# Editing a minibinder against a pyridoxamine 5'-phosphate oxidase family protein from Leptotrichiaceae

Target sequence: MDITNNFLEIMEKTTDMAIASSDSSNQPNVRIVRFYYNSDEKILYFLTLKNSQKTVEFEQNNKVAFTTIPIDGLKHIKAKGIIRKSQKSVQDLKNKFIEKIPEVKKNIDEGENFMELYEVSFTKATVTLDVKNTKEFEIL

Starting binder sequence: MTKKERKQLASFAIKVLERKLGIEIAPNLDEKLKEPDGVEKVAEFLKEKNEDAYILFKRSMEEGLDDLSDLAGI

Every complex described here was modelled, and every binding outcome is a prediction rather than a measurement.

## 1. A72I

In the A72I mutant, predicted recognition of the target was better than in the starting design. Ala72, in the binder's fifth helix, had hydrogen-bonded to target Asn107 through its backbone. Ile72 rested against Asn107 instead, and the binder's terminal Ile74 gained contacts with target Leu47 and Thr48, plus a backbone hydrogen bond to Lys54. The larger nonpolar side chain may have filled space and helped seat the tail. A72I was carried forward, making this mutant the incumbent.

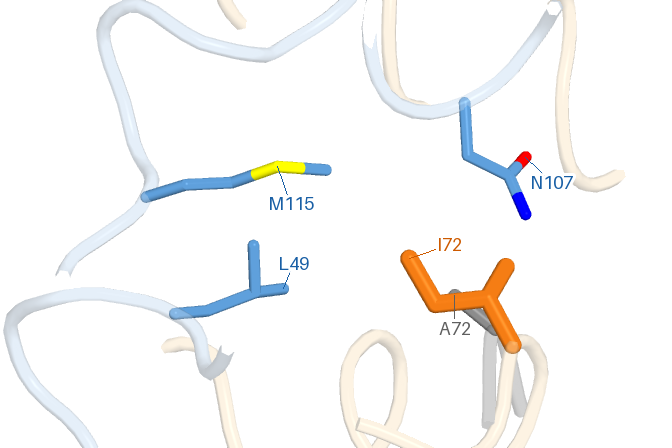
The A72I edit near target Leu49, Asn107 and Met115, with the old side chain gray, the new one orange and target residues blue. In every panel, a dashed line is a polar contact in that particular model; the text goes by what most predictions agree on, which may be fewer bonds.

## 2. F12N

The model's verdict on F12N was severely impaired binding. Phe12, in the binder's first helix, had lain against target Leu49, Asn107, Glu110 and Gly111. With asparagine there, no reliable bound arrangement emerged. A small polar amide probably could not replace the broad ring covering this patch, and the incumbent stayed.

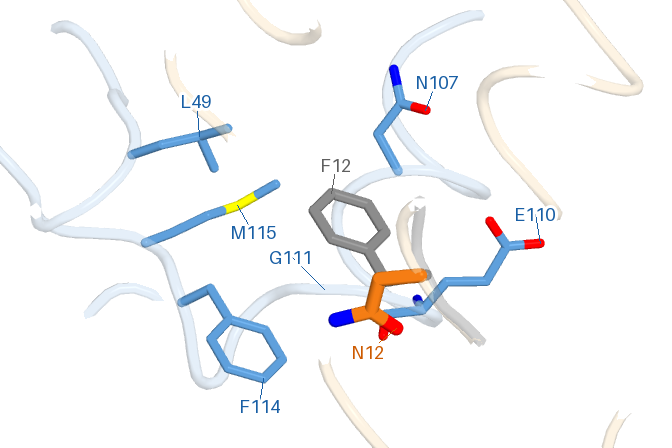
F12N laid onto the earlier design's pose, with target Leu49, Asn107, Glu110, Gly111, Phe114 and Met115.

## 3. E63S

Next came E63S, which left predicted binding essentially unchanged. Glu63, in the binder's fourth helix, had only grazed target Asn51, and Ser63 made no lasting contact. The charge and length of so peripheral a side chain apparently mattered little. The edit was not kept.

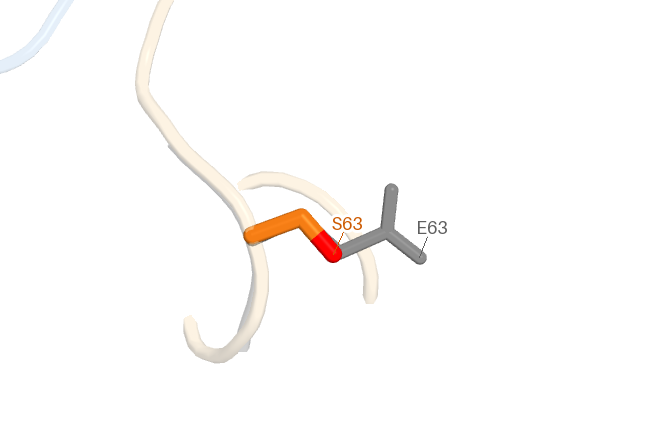
The E63S edit, with no target residue close enough to be drawn.

## 4. D66I

D66I seemed to hurt binding in the model. Asp66, in the binder's fifth helix, had sat against target Ser52 and Gln53 and hydrogen-bonded to the Gln53 backbone. Isoleucine cannot make that side-chain bond, and it had no stable contact with the target.

Binder Asp67 picked up a bond to the Gln53 backbone, while Phe12 shifted from target Leu49 toward Phe114 and Lys15 left target Glu110. This polar edge appeared to suit a hydrogen-bonding residue at position 66. The incumbent stood.

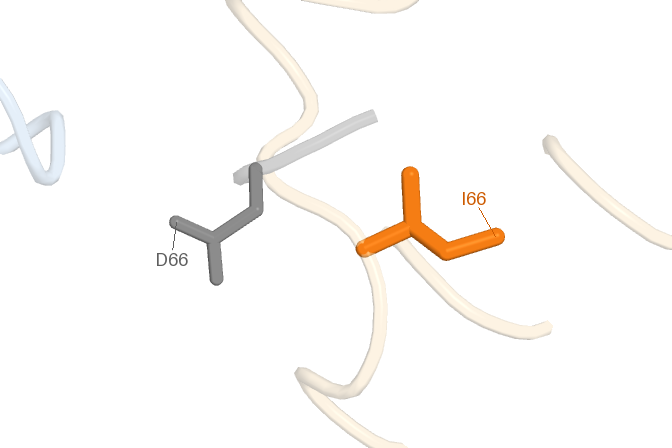
D66I with the old binder laid onto the new pose and no target residue close enough to be drawn.

## 5. D66N and I74Y

Introduced together, D66N and I74Y impaired predicted binding. Binder Asn66 preserved the hydrogen bond to the target's Gln53 backbone but no longer nestled against Ser52 and Gln53. At the binder's tail, Tyr74 retained Ile74's contacts with target Leu49 and Met115 and added hydrogen bonds to Arg34, Asn107 and the Leu49 backbone.

However, binder Phe12 left target Leu49, Ile72 left Asn107, and Leu65 lost its backbone bond with Asn51. The bulky tyrosine may have displaced its neighbours, although the two edits could not be judged separately. The extra hydrogen bonds did not yield a better design, and neither edit was kept.

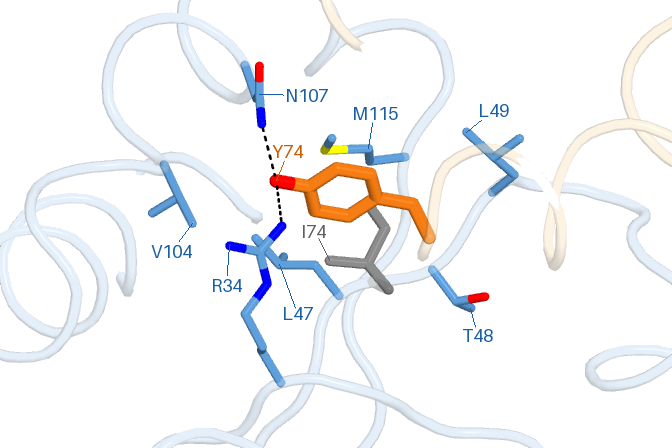
The I74Y edit among target Arg34, Leu47, Thr48, Leu49, Asn107 and Met115.

## 6. L65A and L68I

In the mutant carrying L65A and L68I, predicted recognition was far poorer. Both leucines, in the binder's fifth helix, had leaned on target Leu49, and both replacements still reached it. Position 65, though, lost its backbone-to-backbone hydrogen bond with target Asn51.

Alanine offers less surface, and isoleucine branches close to the backbone, which suits a helix less well. Either could have altered how the helix sat, but the contacts only partly explained so large a drop. The incumbent remained.

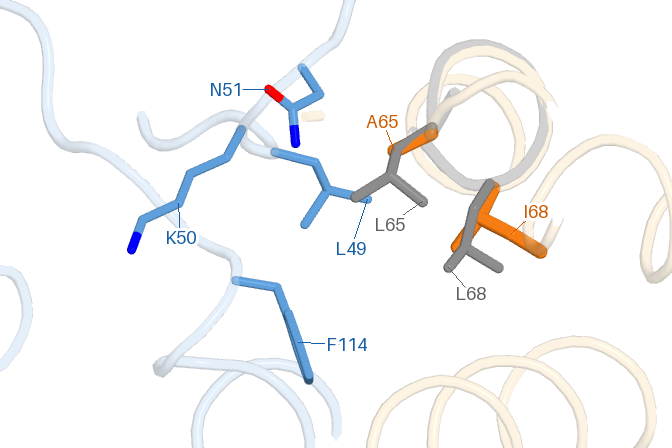
The L65A and L68I edits beside target Leu49, Lys50, Asn51 and Phe114.

## 7. S69Y

For S69Y, the model returned greatly impaired binding. Ser69, in the binder's fifth helix, had hydrogen-bonded to target Thr48 and Lys54 while touching Leu49. Tyr69 kept only the Leu49 contact.

Binder Phe12 and Leu65 both came away from Leu49, and the Leu65 backbone bond with target Asn51 disappeared. A new salt bridge from binder Asp66 to target Lys54 did not compensate. The site probably had room for a small hydroxyl group but not an aromatic ring, and the edit was dropped.

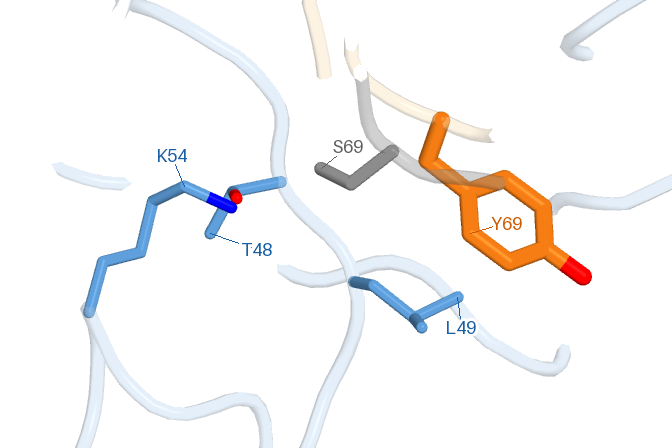
The S69Y edit next to target Thr48, Leu49 and Lys54.

## 8. L9V

Then came L9V, which was predicted to hurt binding badly. Leu9, in the binder's first helix, had rested on target Phe114, and Val9 still did. Binder Phe12, however, gained contact with Phe114 and left Asn107, while Leu68 left target Leu49. The shorter, branched valine may have changed how the first helix sat, though these modest shifts did not fully account for the penalty. The incumbent held.

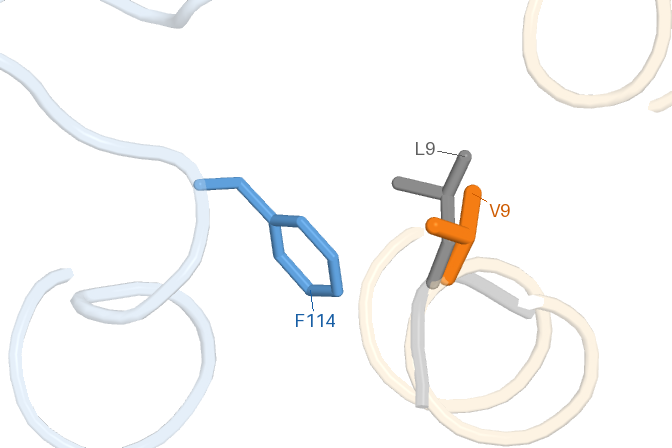
The L9V edit beside target Phe114.

## 9. F12Y and S69V

F12Y with S69V appeared, in the model, to hurt binding greatly. Binder Tyr12 hydrogen-bonded to the target's Asn107 backbone, stayed against Glu110 and Gly111 and reached Phe114, but it gave up Leu49. Binder Val69 touched Leu49 but had no hydroxyl to bond with Thr48 or Lys54.

Binder Lys15, Leu65 and Leu68 also lost interactions. The missing serine bonds and the repositioned ring were both plausible causes, so tyrosine alone could not be blamed. Neither edit was retained.

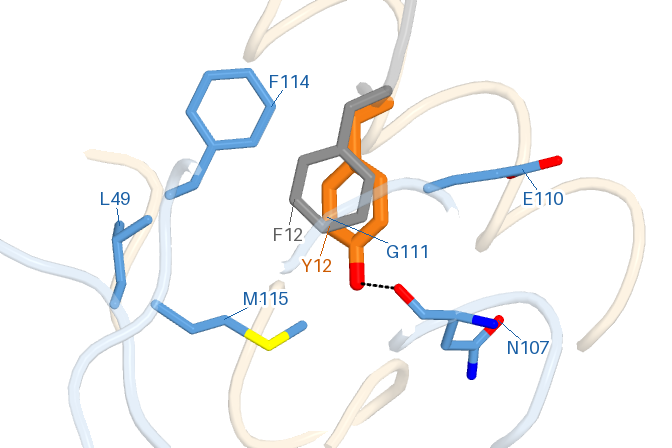
The F12Y edit with target Leu49, Asn107, Glu110, Gly111, Phe114 and Met115.

## 10. L65Q

When introduced into the incumbent, L65Q had little effect on predicted binding. Like the leucine, binder Gln65 lay against target Leu49 and kept the backbone bond with Asn51, and it also rested against Asn51. Binder Leu68 lost its Leu49 contact without evident net cost. Position 65 thus tolerated a polar residue, perhaps because glutamine was long enough to cover similar ground. With no gain, the edit was left behind.

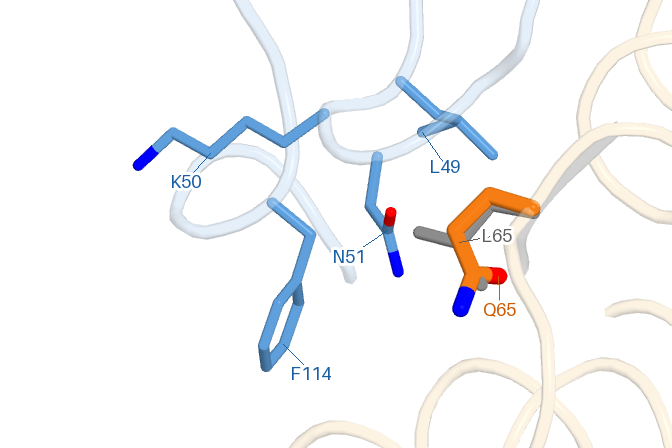
The L65Q edit near target Leu49, Lys50, Asn51 and Phe114.

## 11. L68E and G73S

In the mutant combining L68E and G73S, predicted recognition was much poorer. Binder Glu68 abandoned target Leu49, a nonpolar partner ill suited to a carboxylate. In the binder's tail, Gly73 had formed a backbone-to-backbone hydrogen bond with target Arg34, whereas Ser73 merely brushed Ile32, Val33 and Arg34.

Binder Asp67 and Asp70 gained salt bridges to target Lys54, but Phe12 left Leu49, Lys15 left Glu110, and Leu65 lost its bond with Asn51. Either edit could have driven this rearrangement, and both were discarded.

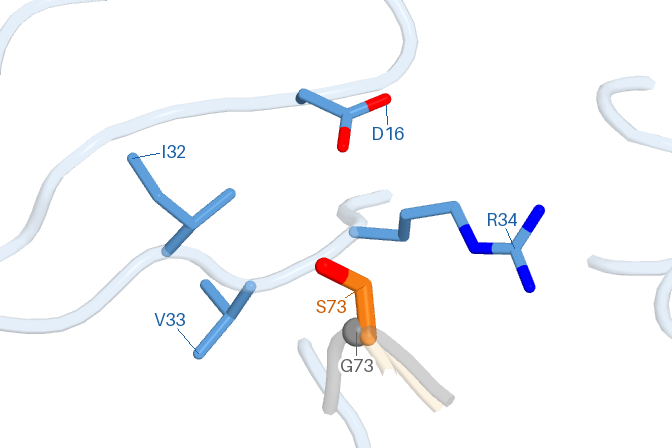
The G73S edit beside target Asp16, Ile32, Val33 and Arg34.

## 12. F12I

The computed result for F12I was sharply impaired binding. Binder Ile12 touched target Glu110 and Phe114 but missed Leu49, Asn107 and Gly111. Binder Lys15 also lost Glu110, and Arg19 sat near the similarly charged target Lys106. Together with F12N, this suggested that position 12 needed the reach and flat shape of phenylalanine, with hydrophobicity alone being insufficient. The incumbent was unchanged.

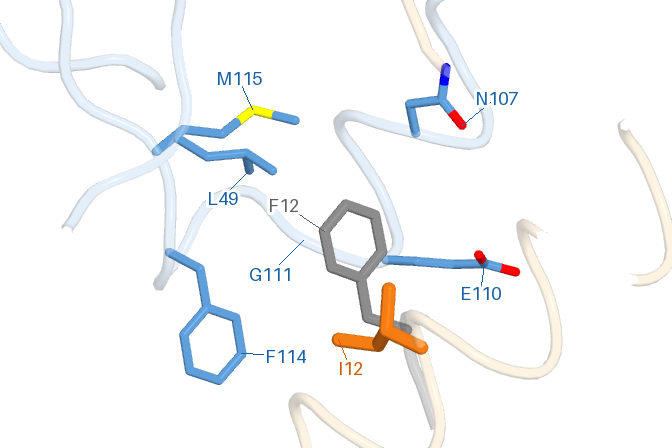
The F12I edit with target Leu49, Asn107, Glu110, Gly111, Phe114 and Met115.

## 13. F12M and I72P

The next mutant paired F12M with I72P, and predicted binding suffered heavily. Both original binder residues had contacted target Asn107, but this mutant gave no dependable complex in which to compare contacts. Methionine lacks the ring, and proline removes a backbone hydrogen-bond donor and can distort a helix. Either might have been enough, and neither was kept.

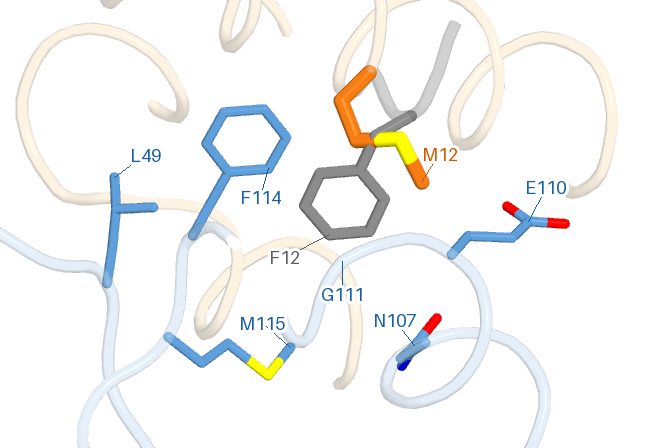
The F12M edit with target Leu49, Asn107, Glu110, Gly111, Phe114 and Met115.

## 14. S69E and I72N

S69E with I72N seemed very damaging to modelled binding. Binder Glu69 hydrogen-bonded to target Thr48 and the Leu49 backbone and formed a salt bridge with Lys54. Binder Asn72 replaced isoleucine's packing against target Asn107 with a hydrogen bond.

Around them, binder Leu68 left target Leu49, Gly73 lost its backbone bond with Arg34, and Ile74 lost its packing against Thr48. The longer glutamate or the loss of Ile72 may have unseated the tail, outweighing the new polar links. The incumbent stayed.

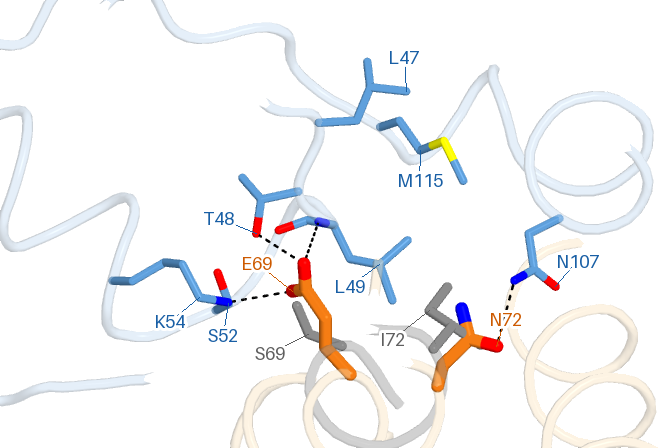
The S69E and I72N edits among target Thr48, Leu49, Lys54 and Asn107.

## 15. A43G and G73K

Introduced together, A43G and G73K improved predicted binding. Position 43, in the binder's third helix, had no persistent target contact before or after. Binder Lys73 kept glycine's backbone bond with target Arg34, lay along Asp16, Ile32 and Arg34, and formed a salt bridge with Asp16. That pairing apparently outweighed the nearby positive charge of Arg34.

Binder Ile72 also gained a backbone hydrogen bond to Arg34, and Lys20 no longer sat near that like charge. The contacts pointed toward G73K, but no mutant separated it from A43G. Both edits were carried forward in the new incumbent.

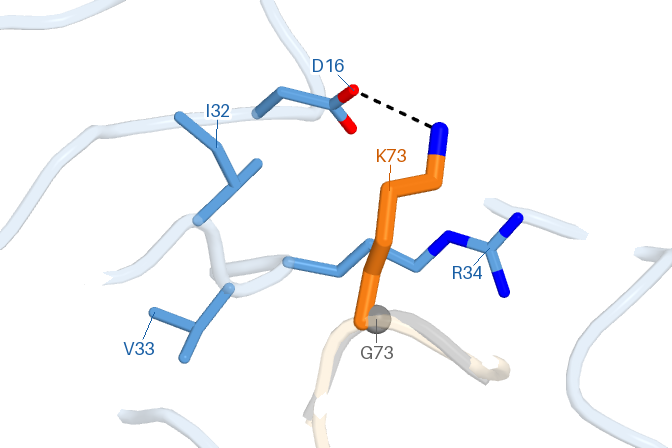
The G73K edit beside target Asp16, Ile32, Val33 and Arg34.

## 16. L9Y and S69Y

In the mutant with L9Y and S69Y, predicted recognition was far poorer. Binder Tyr9 reached target Leu49 as well as Phe114, while Tyr69 stayed on Leu49 but lost serine's hydrogen bond to Lys54. The binder moved on the target: Phe12 and Leu65 left Leu49, and the backbone bond with Asn51 broke. S69Y alone had produced these same contact losses, so it may have sufficed here, leaving the effect of L9Y unresolved. Neither edit was kept.

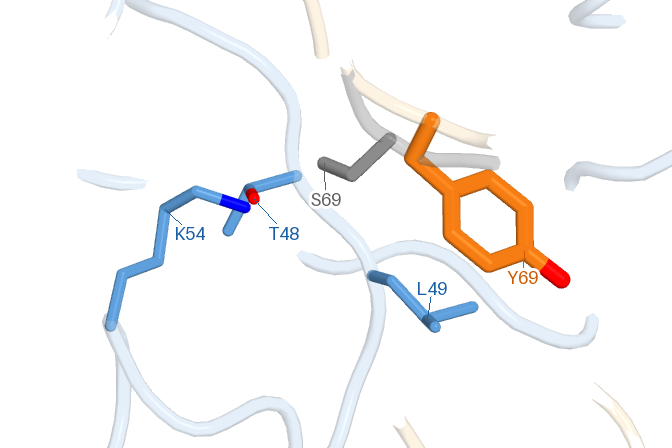
The S69Y edit next to target Thr48, Leu49 and Lys54.

## The resulting design

The best design came from mutant 15 and carried A43G, A72I and G73K. It was predicted to bind far better than the starting binder, with a confidently modelled interface.

Final binder sequence: MTKKERKQLASFAIKVLERKLGIEIAPNLDEKLKEPDGVEKVGEFLKEKNEDAYILFKRSMEEGLDDLSDLIKI

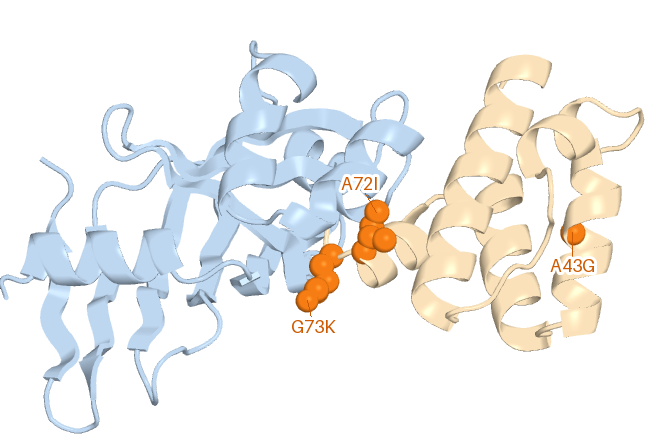
The whole final complex, with the target pale blue, the binder pale orange and side chains that differ from the start shown as orange spheres.

## What this target wants from a binder

The predictions favored a binder whose first and fifth helices closed around target Leu49. On the first helix, they favored the flat ring of Phe12 spanning target Leu49, Asn107, Glu110 and Gly111, and leucine over valine at position 9 against target Phe114. Binder Lys15 and Arg19 met target Glu110, though neither was edited.

On the fifth helix, the predictions favored a small hydrogen-bonding serine at 69 near target Lys54, aspartate at 66 for the Gln53 backbone, and isoleucine at 72 against Asn107. Position 65 accepted leucine or glutamine, both preserving the backbone bond with target Asn51. In the tail, the favored design placed Lys73 by target Asp16 and Arg34, and Ile74 against Thr48, Leu49 and Met115. Leu68 and Ile74 were replaced only alongside other edits, so their requirements remained less certain.

The predictions argued against losing the ring at 12, adding bulk at 69, or putting a nonpolar residue at 66. They also warned against trading close fit for polar links, since several mutants gained hydrogen bonds or salt bridges yet fared worse as established contacts with target Leu49, Asn51 or Arg34 fell away.